# Fitting a nanobody to a DUF5655 domain

How does a binder grip a surface made largely of loops and crowded with charged side chains? Such groups are comfortable in water, and an interface must repay the cost of displacing it. That is the problem posed by this site on a DUF5655 domain-containing protein from Clostridiaceae.

Target sequence: MEKRVKESTDKTFNEQLESTSKKLRELYYSIRDYILALGDDVTENKLKLYSAFKKIKNIVCIEVKMKSIMLYLRLNPEEITLENGFTRDVSKIGHWGTGDLEITIKNPQDFEKAKEYIYKAYEIN

Starting nanobody (VHH): QVQLVESGGGLVQAGGSLRLSCAASGSVSSIIDMGWYRQAPGKERELVAAIHIGDGDTYYADSVKGRFTISRDNAKNTVYLQMNSLKPEDTAVYYCAADLYPRFGPYWGQGTQVTVSS

In silico complex, binder last:
């Protein structure tokens, strides 16, 4: 790690996942299992920097950070009552993957809250 | 883009204390998480402690729980690692890291050496 300037994209999604905490890694796999169980029509496409789950289009994209897991859902944030620190409208903000609703998951309780949004993204798309 | 500048490393006897600092500059409003990794010679870099900037929730590796404390001074965009009851096994280069929104990261500091002598 001697030259770190402007090489922020050299870690893959799997490398990021392995370098985070065990707790967060286990939470990621729980989230992945939930999404895949929504239906036989859901497939996972692992990209270099994030994981995407799709029916015809991406419905959930996932990025793993040191302390949090970021979900990007194919939902309209204008139809959602946003909660500071949990849900955020990212429709006008650049991010990897697709999806205009960002959800921040730090623990299993956040994941339980996120399930309604994940299911809705699956249902309406 | 952020830049991270660590300070506070050094040589200390076992049982002693050190406080590491990491000052962030640049796009600091985009920081989601900050934390400390360490790397001993011949070993993989490991996550030691982290803090979520939005709500201050923390994480600690099992090997440092009860001895290390991560904290944040929002006004100075600085995170600290208070290291108490240091052991020779804590000897490593300690790196500050930040995850940013959007995903360009983690950004790393240059590292600061911590050496714990018996």
């Amino acid at each position: 790690m001697e030259k770190r300037v402007k090489e922020s994209t050299d870690k893959t999604f799997n490398e990021q996942l392995e370098s985070t905490s065990k707790k967060l890694r286990e939470l990621y796999y729980s989230i992945r299992d939930y999404i895949l169980a929504l239906g036989d029509d859901v497939t996972e496409n692992k990209l270099k920097l994030y994981s995407a789950f799709k029916k015809i289009k991406n419905i959930v994209c996932i990025e793993v950070k040191m302390k949090s897991i970021m979900l990007y859902l194919r939902l309209n944030p204008e139809e959602i009552t946003l909660e500071n620190g949990f849900t955020r409208d990212v429709s006008k903000i650049g991010h990897w993957g697709t999806g205009d609703l960002e959800i921040t998951i730090k623990n299993p309780q956040d994941f339980e809250k996120a399930k309604e949004y994940i299911y809705k993204a699956y249902e309406i798309n | 883009q952020v830049q991270l500048v660590e300070s506070g490393g050094g040589l200390v006897q076992a049982g002693g204390s050190l406080r590491l600092s990491c000052a962030a500059s640049g796009s600091v409003s985009s920081i989601i998480d900050m934390g400390w990794y360490r790397q001993a010679p011949g070993k993989e870099r490991e996550l030691v402690a982290a803090i979520h900037i939005g709500d201050g929730d923390t994480y600690y590796a099992d090997s440092v729980k009860g001895r290390f404390t991560i904290s944040r001074d929002n006004a100075k965009n600085t995170v600290y690692l208070q290291m108490n009851s240091l052991k020779p096994e804590d000897t490593a280069v300690y790196y500050c890291a930040a995850d940013l929104y959007p995903r360009f990261g983690p950004y790393w500091g240059q590292g600061t050496q911590v050496t714990v002598s018996s």

Structures and changes in binding are all computed, reflecting a model's assessment of each variant's interface rather than any measurement. Numbering runs sequentially along each chain, not by an antibody scheme. Mutations are always in the nanobody, and each variant is made from and compared with the template, the best design so far.

## The CDR2 and CDR3 loops

The starting template has no reliable pose, so its contacts are unknown. What does G105F, putting an aromatic ring on a CDR3 glycine, do?

Prediction: The modelled interface deteriorates. The pose remains uncertain, leaving no contacts to explain why.

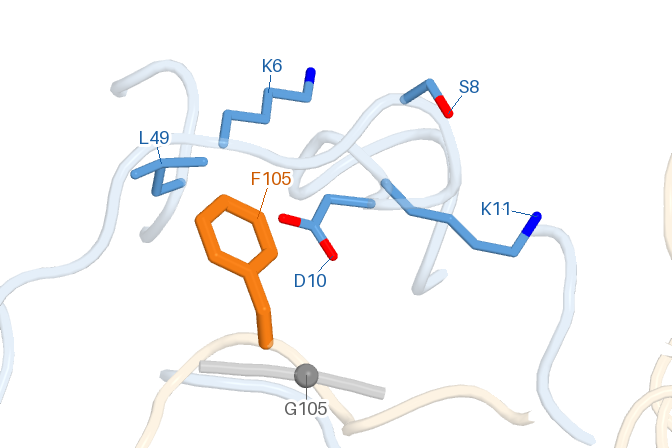
G105F near target S8, D10 and K11, with the old side chain gray, the new one orange and target residues blue. Throughout, dashed lines are the polar contacts of just the one model drawn; the text counts only contacts that most of the models share.

What about replacing two charges with rings, through D57Y in CDR2 and R103F in CDR3?

Prediction: This variant underperforms in silico, again without a dependable pose.

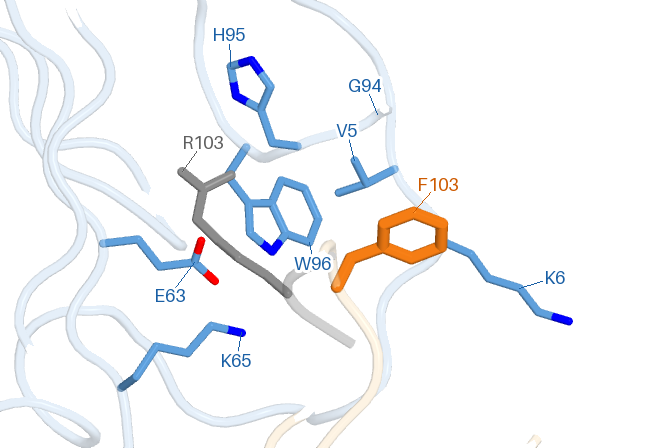
R103F with target K65, H95 and W96.

And if the same positions take smaller side chains, D57H and R103V?

Prediction: The modelled interface deteriorates here too. Placement is still unresolved, and neither mutation can be singled out.

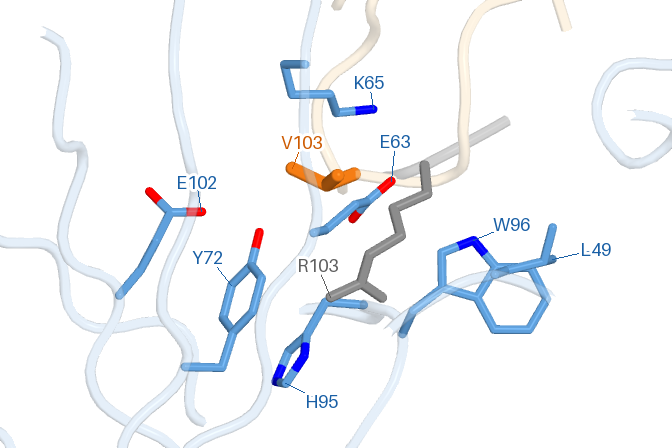
R103V with target E63, K65 and W96.

Suppose H52Y enlarges a CDR2 ring while Y101R adds positive charge to CDR3. What follows?

Prediction: The pair outperforms the start in silico and becomes the template. A pose emerges, with Y52 against target K67 and K106, plausibly because a ring suits their hydrocarbon stems. R101 rests on target R88 despite their like charges. The credit cannot be divided.

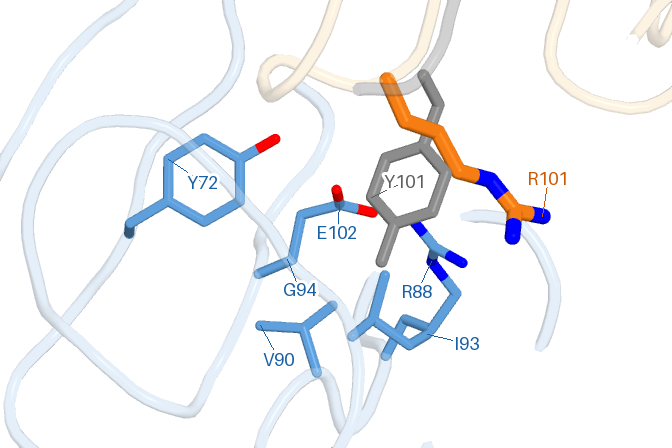
Y101R with target R88, I93 and E102.

In CDR3, F104 grazes target W96 and P106 grazes target S8. How do F104G and P106T fare together?

Prediction: The modelled interface improves, and both are carried forward. The G104 backbone hydrogen-bonds to target W96, while T106 settles against target K11. Removing a bulky ring and a rigid proline may let the loop fit more closely.

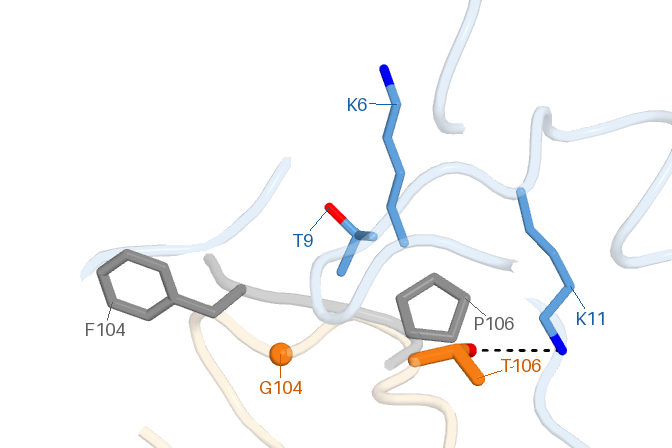
F104G and P106T with target K6, T9 and K11.

Between them, G105 just reaches target K65. What happens with G105S?

Prediction: It underperforms in silico. Serine only brushes target S8, T9 and K65, although binder I32 gains packing on that lysine. Since phenylalanine also loses here, the loop may need glycine's backbone freedom.

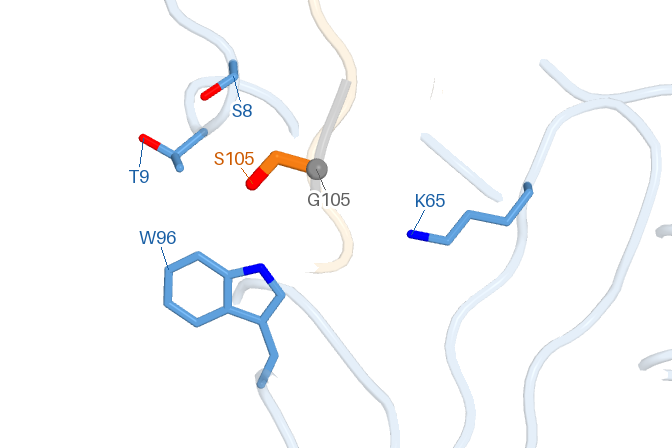
G105S with target S8, T9, K65 and W96.

## Around target M66 and K67

G35 in CDR1 skims target M66, and Y52 lies against target K67 and K106. What comes of enlarging both with G35S and Y52W?

Prediction: The modelled interface deteriorates. S35 hydrogen-bonds to target K67, and W52 keeps its packing and bonds to target S68. But the pose shifts: binder D33 gains a salt bridge to target K67 while losing its hydrogen bonds to the backbone of target M66 and K67. That exchange may be a poor one.

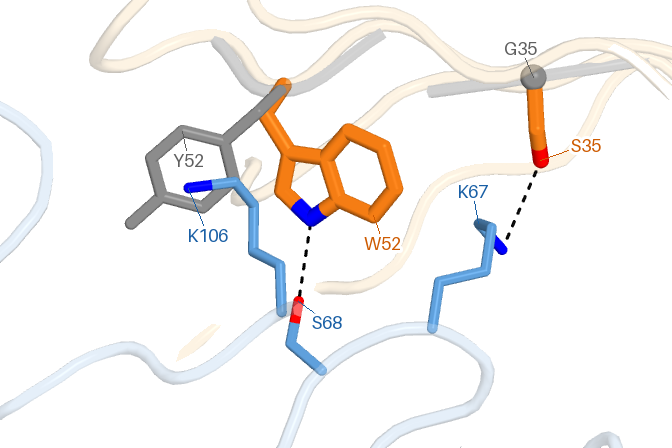
Y52W and G35S with target K67, S68 and K106, the old binder overlaid on the new pose.

D57 forms a salt bridge with target K67, and A97 in CDR3 sits against target M66. What if D57S and A97G trim both?

Prediction: The variant underperforms by a wide margin in silico. Both new residues scarcely reach their partners. Losing a charge pair and a snug methyl group could each contribute.

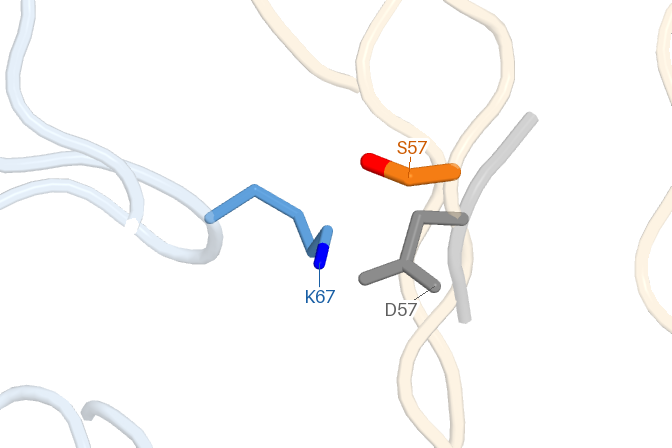
D57S with target K67.

Neighbouring A98 makes only glancing contact with target M66. How does the longer side chain of A98M do?

Prediction: The modelled interface deteriorates. Methionine gets no better hold on target M66, and although binder I32 gains target K65, T106 slips off target K11. The extra bulk may disturb CDR3.

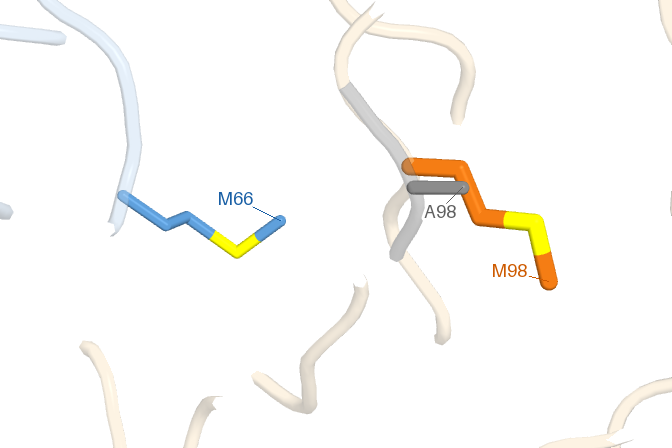
A98M with target M66.

D57 pairs with target K67, and T106 rests on target K11. What is the effect of D57R with T106L?

Prediction: The modelled interface deteriorates sharply, and no reliable pose remains. Arginine would face a like charge, a plausible cause, though leucine's part is unknown.

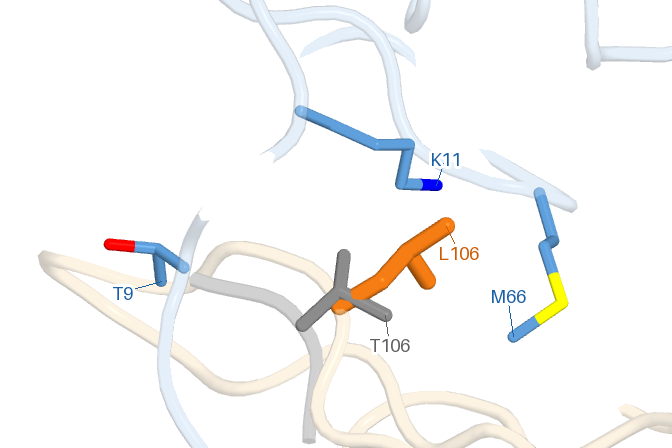
T106L with target T9, K11 and M66, the variant overlaid on the template's pose.

M34 in CDR1 lightly touches target M66, as L100 in CDR3 does target K65. What about M34V and L100W?

Prediction: They underperform in silico. Both contacts stay marginal, and binder P102 loses its packing on target I93, perhaps because the loop rearranges.

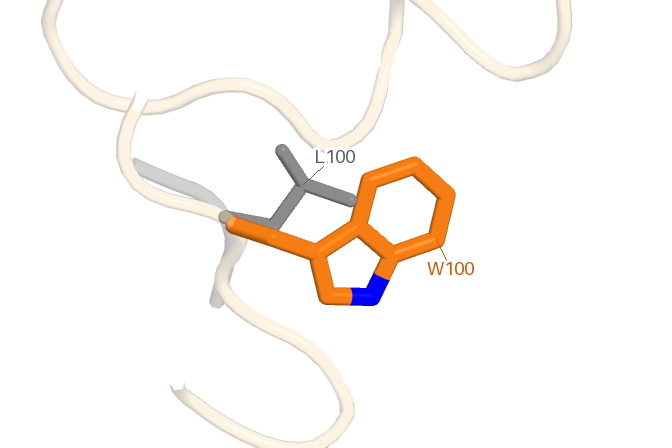
L100W, with no target residue close enough to draw.

D33 in CDR1 lies against target M66 and K67 and hydrogen-bonds to their backbone. How does D33Y change things?

Prediction: The modelled interface deteriorates severely, and the pose becomes uncertain. This single mutation suggests that a compact carboxylate, accepting backbone hydrogen bonds, anchors the nanobody in a way tyrosine cannot.

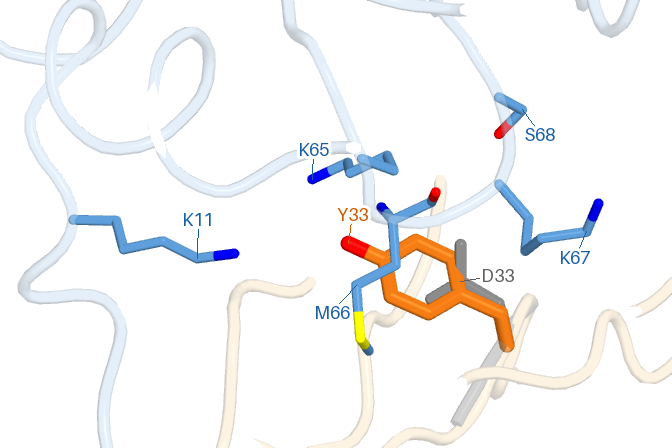
D33Y with target K65, M66 and K67, the variant overlaid on the template's pose.

D57 has its salt bridge to target K67, while Y107 in CDR3 brushes target S8. Where do D57T and Y107F lead?

Prediction: This variant falls far short of the template in silico. F107 packs against target S8 and T9, but T57 hardly reaches target K67, and framework Y37 loses its hydrogen bond to target K11. Every variant replacing D57 has lost, which points to its charge, although none changes it alone.

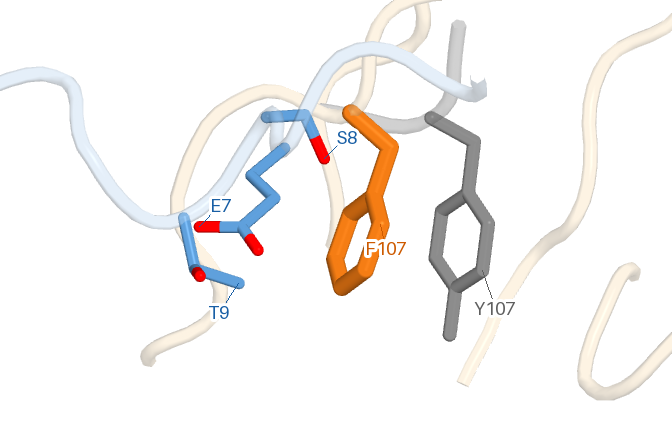
Y107F with target E7, S8 and T9.

## CDR3 and its neighbouring loops

P102 lies against target I93, near target R88 and E102. What does an acid do here, with P102D?

Prediction: The modelled interface improves, making this the template. D102 keeps the contact with target I93 and forms a salt bridge with target R88. Binder I32 gains target K65 and R103 gains target W96. These gains apparently outweigh the nearby like charge of target E102, its lost salt bridge with binder R101, and I32 leaving target M70.

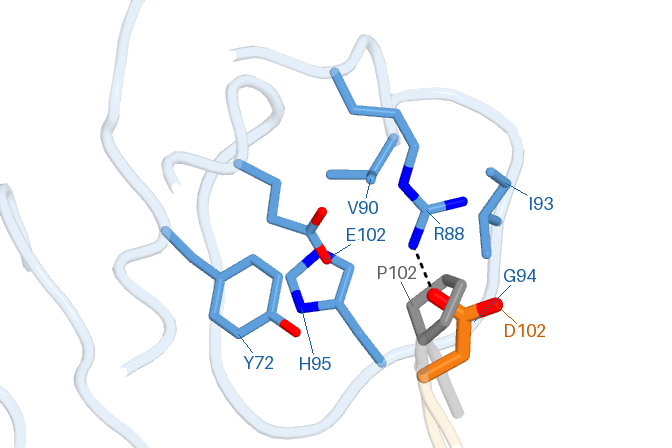
P102D with target R88, I93 and E102.

Y52 rests on target K67 and K106, and D102 pairs with target R88. What if both grow, through Y52W and D102E?

Prediction: The variant underperforms heavily in silico. W52 spreads onto target S68 and T104, but the pose shifts, binder E102 makes no salt bridge, and D33 loses its bond to the target M66 backbone. Side-chain size may matter as much as charge, though the two mutations are not separated.

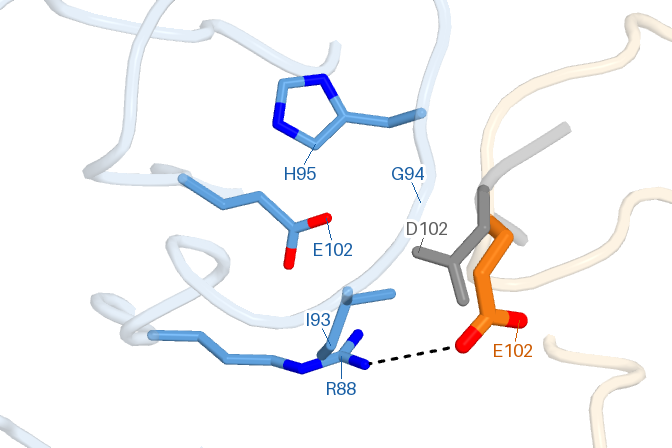
D102E with target R88, I93 and E102.

D99 lies against target K65 and hydrogen-bonds to the target M66 backbone, while G104 now has no consistent contact. What do D99W and G104D bring?

Prediction: The modelled interface deteriorates greatly, leaving no trustworthy pose. Tryptophan cannot accept hydrogen bonds as aspartate does, and replacing glycine may strain the loop; either could be responsible.

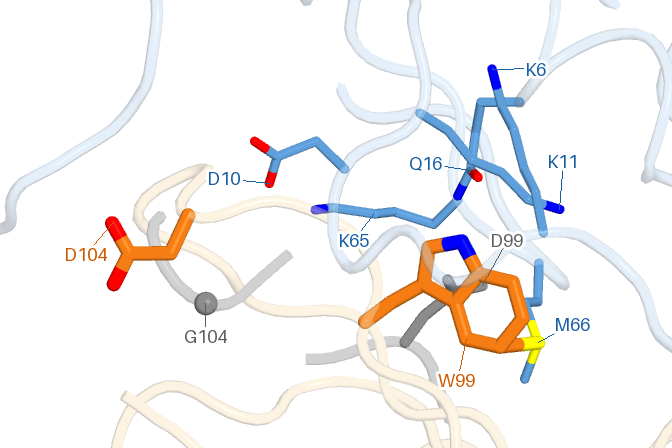
D99W and G104D with target K11, K65 and M66.

G35 still only skims target M66. How does G35N fare?

Prediction: It underperforms by a large margin in silico. N35 hydrogen-bonds to target K67, but the pose shifts and D33 loses its backbone bonds to target M66 and K67. The variant containing G35S shows the same loss, suggesting that a side chain here displaces the anchor.

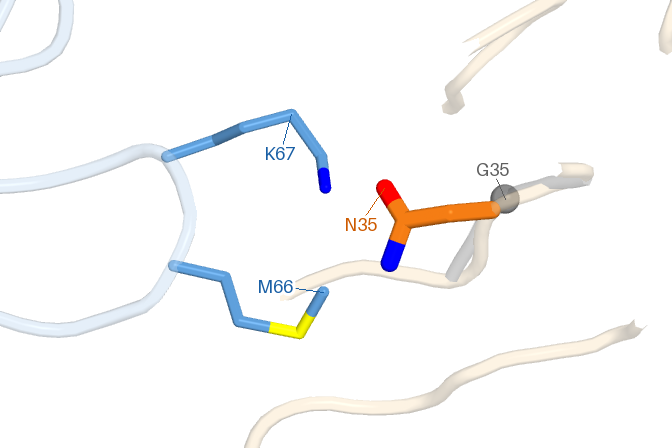
G35N with target M66 and K67, the old binder overlaid on the new pose.

## What this surface asks of a binder

The best design carries H52Y, Y101R, P102D, F104G and P106T. It far outperforms the start in silico, with a moderately confident predicted interface.

Final sequence: QVQLVESGGGLVQAGGSLRLSCAASGSVSSIIDMGWYRQAPGKERELVAAIYIGDGDTYYADSVKGRFTISRDNAKNTVYLQMNSLKPEDTAVYYCAADLRDRGGTYWGQGTQVTVSS

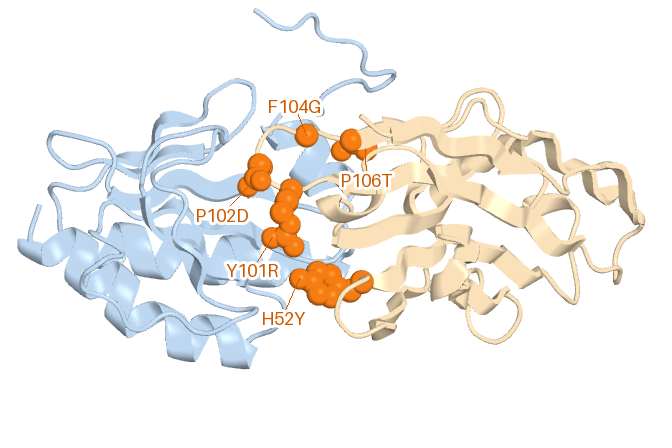
The final complex, target pale blue and binder pale orange, with side chains that differ from the start as orange spheres.

The predictions favor a binder built around the target's K65–M66–K67 loop. Short acids at binder positions 33 and 99 hydrogen-bond to its backbone, while Y37, L47, A50 and A97 enclose the methionine. Further aspartates meet the target's positive charges: binder D57 with K67, D55 with K106 and D102 with R88. Tyrosine at 52 lies against lysine stems, and T106 and W108 cover target K11.

They also favor leaving room, with glycine at binder positions 35, 104 and 105 and alanine at 98. The changes to avoid are replacing the interface aspartates and adding bulk near the central loop, where new contacts can come at the expense of the hydrogen bonds that appear to hold the pose.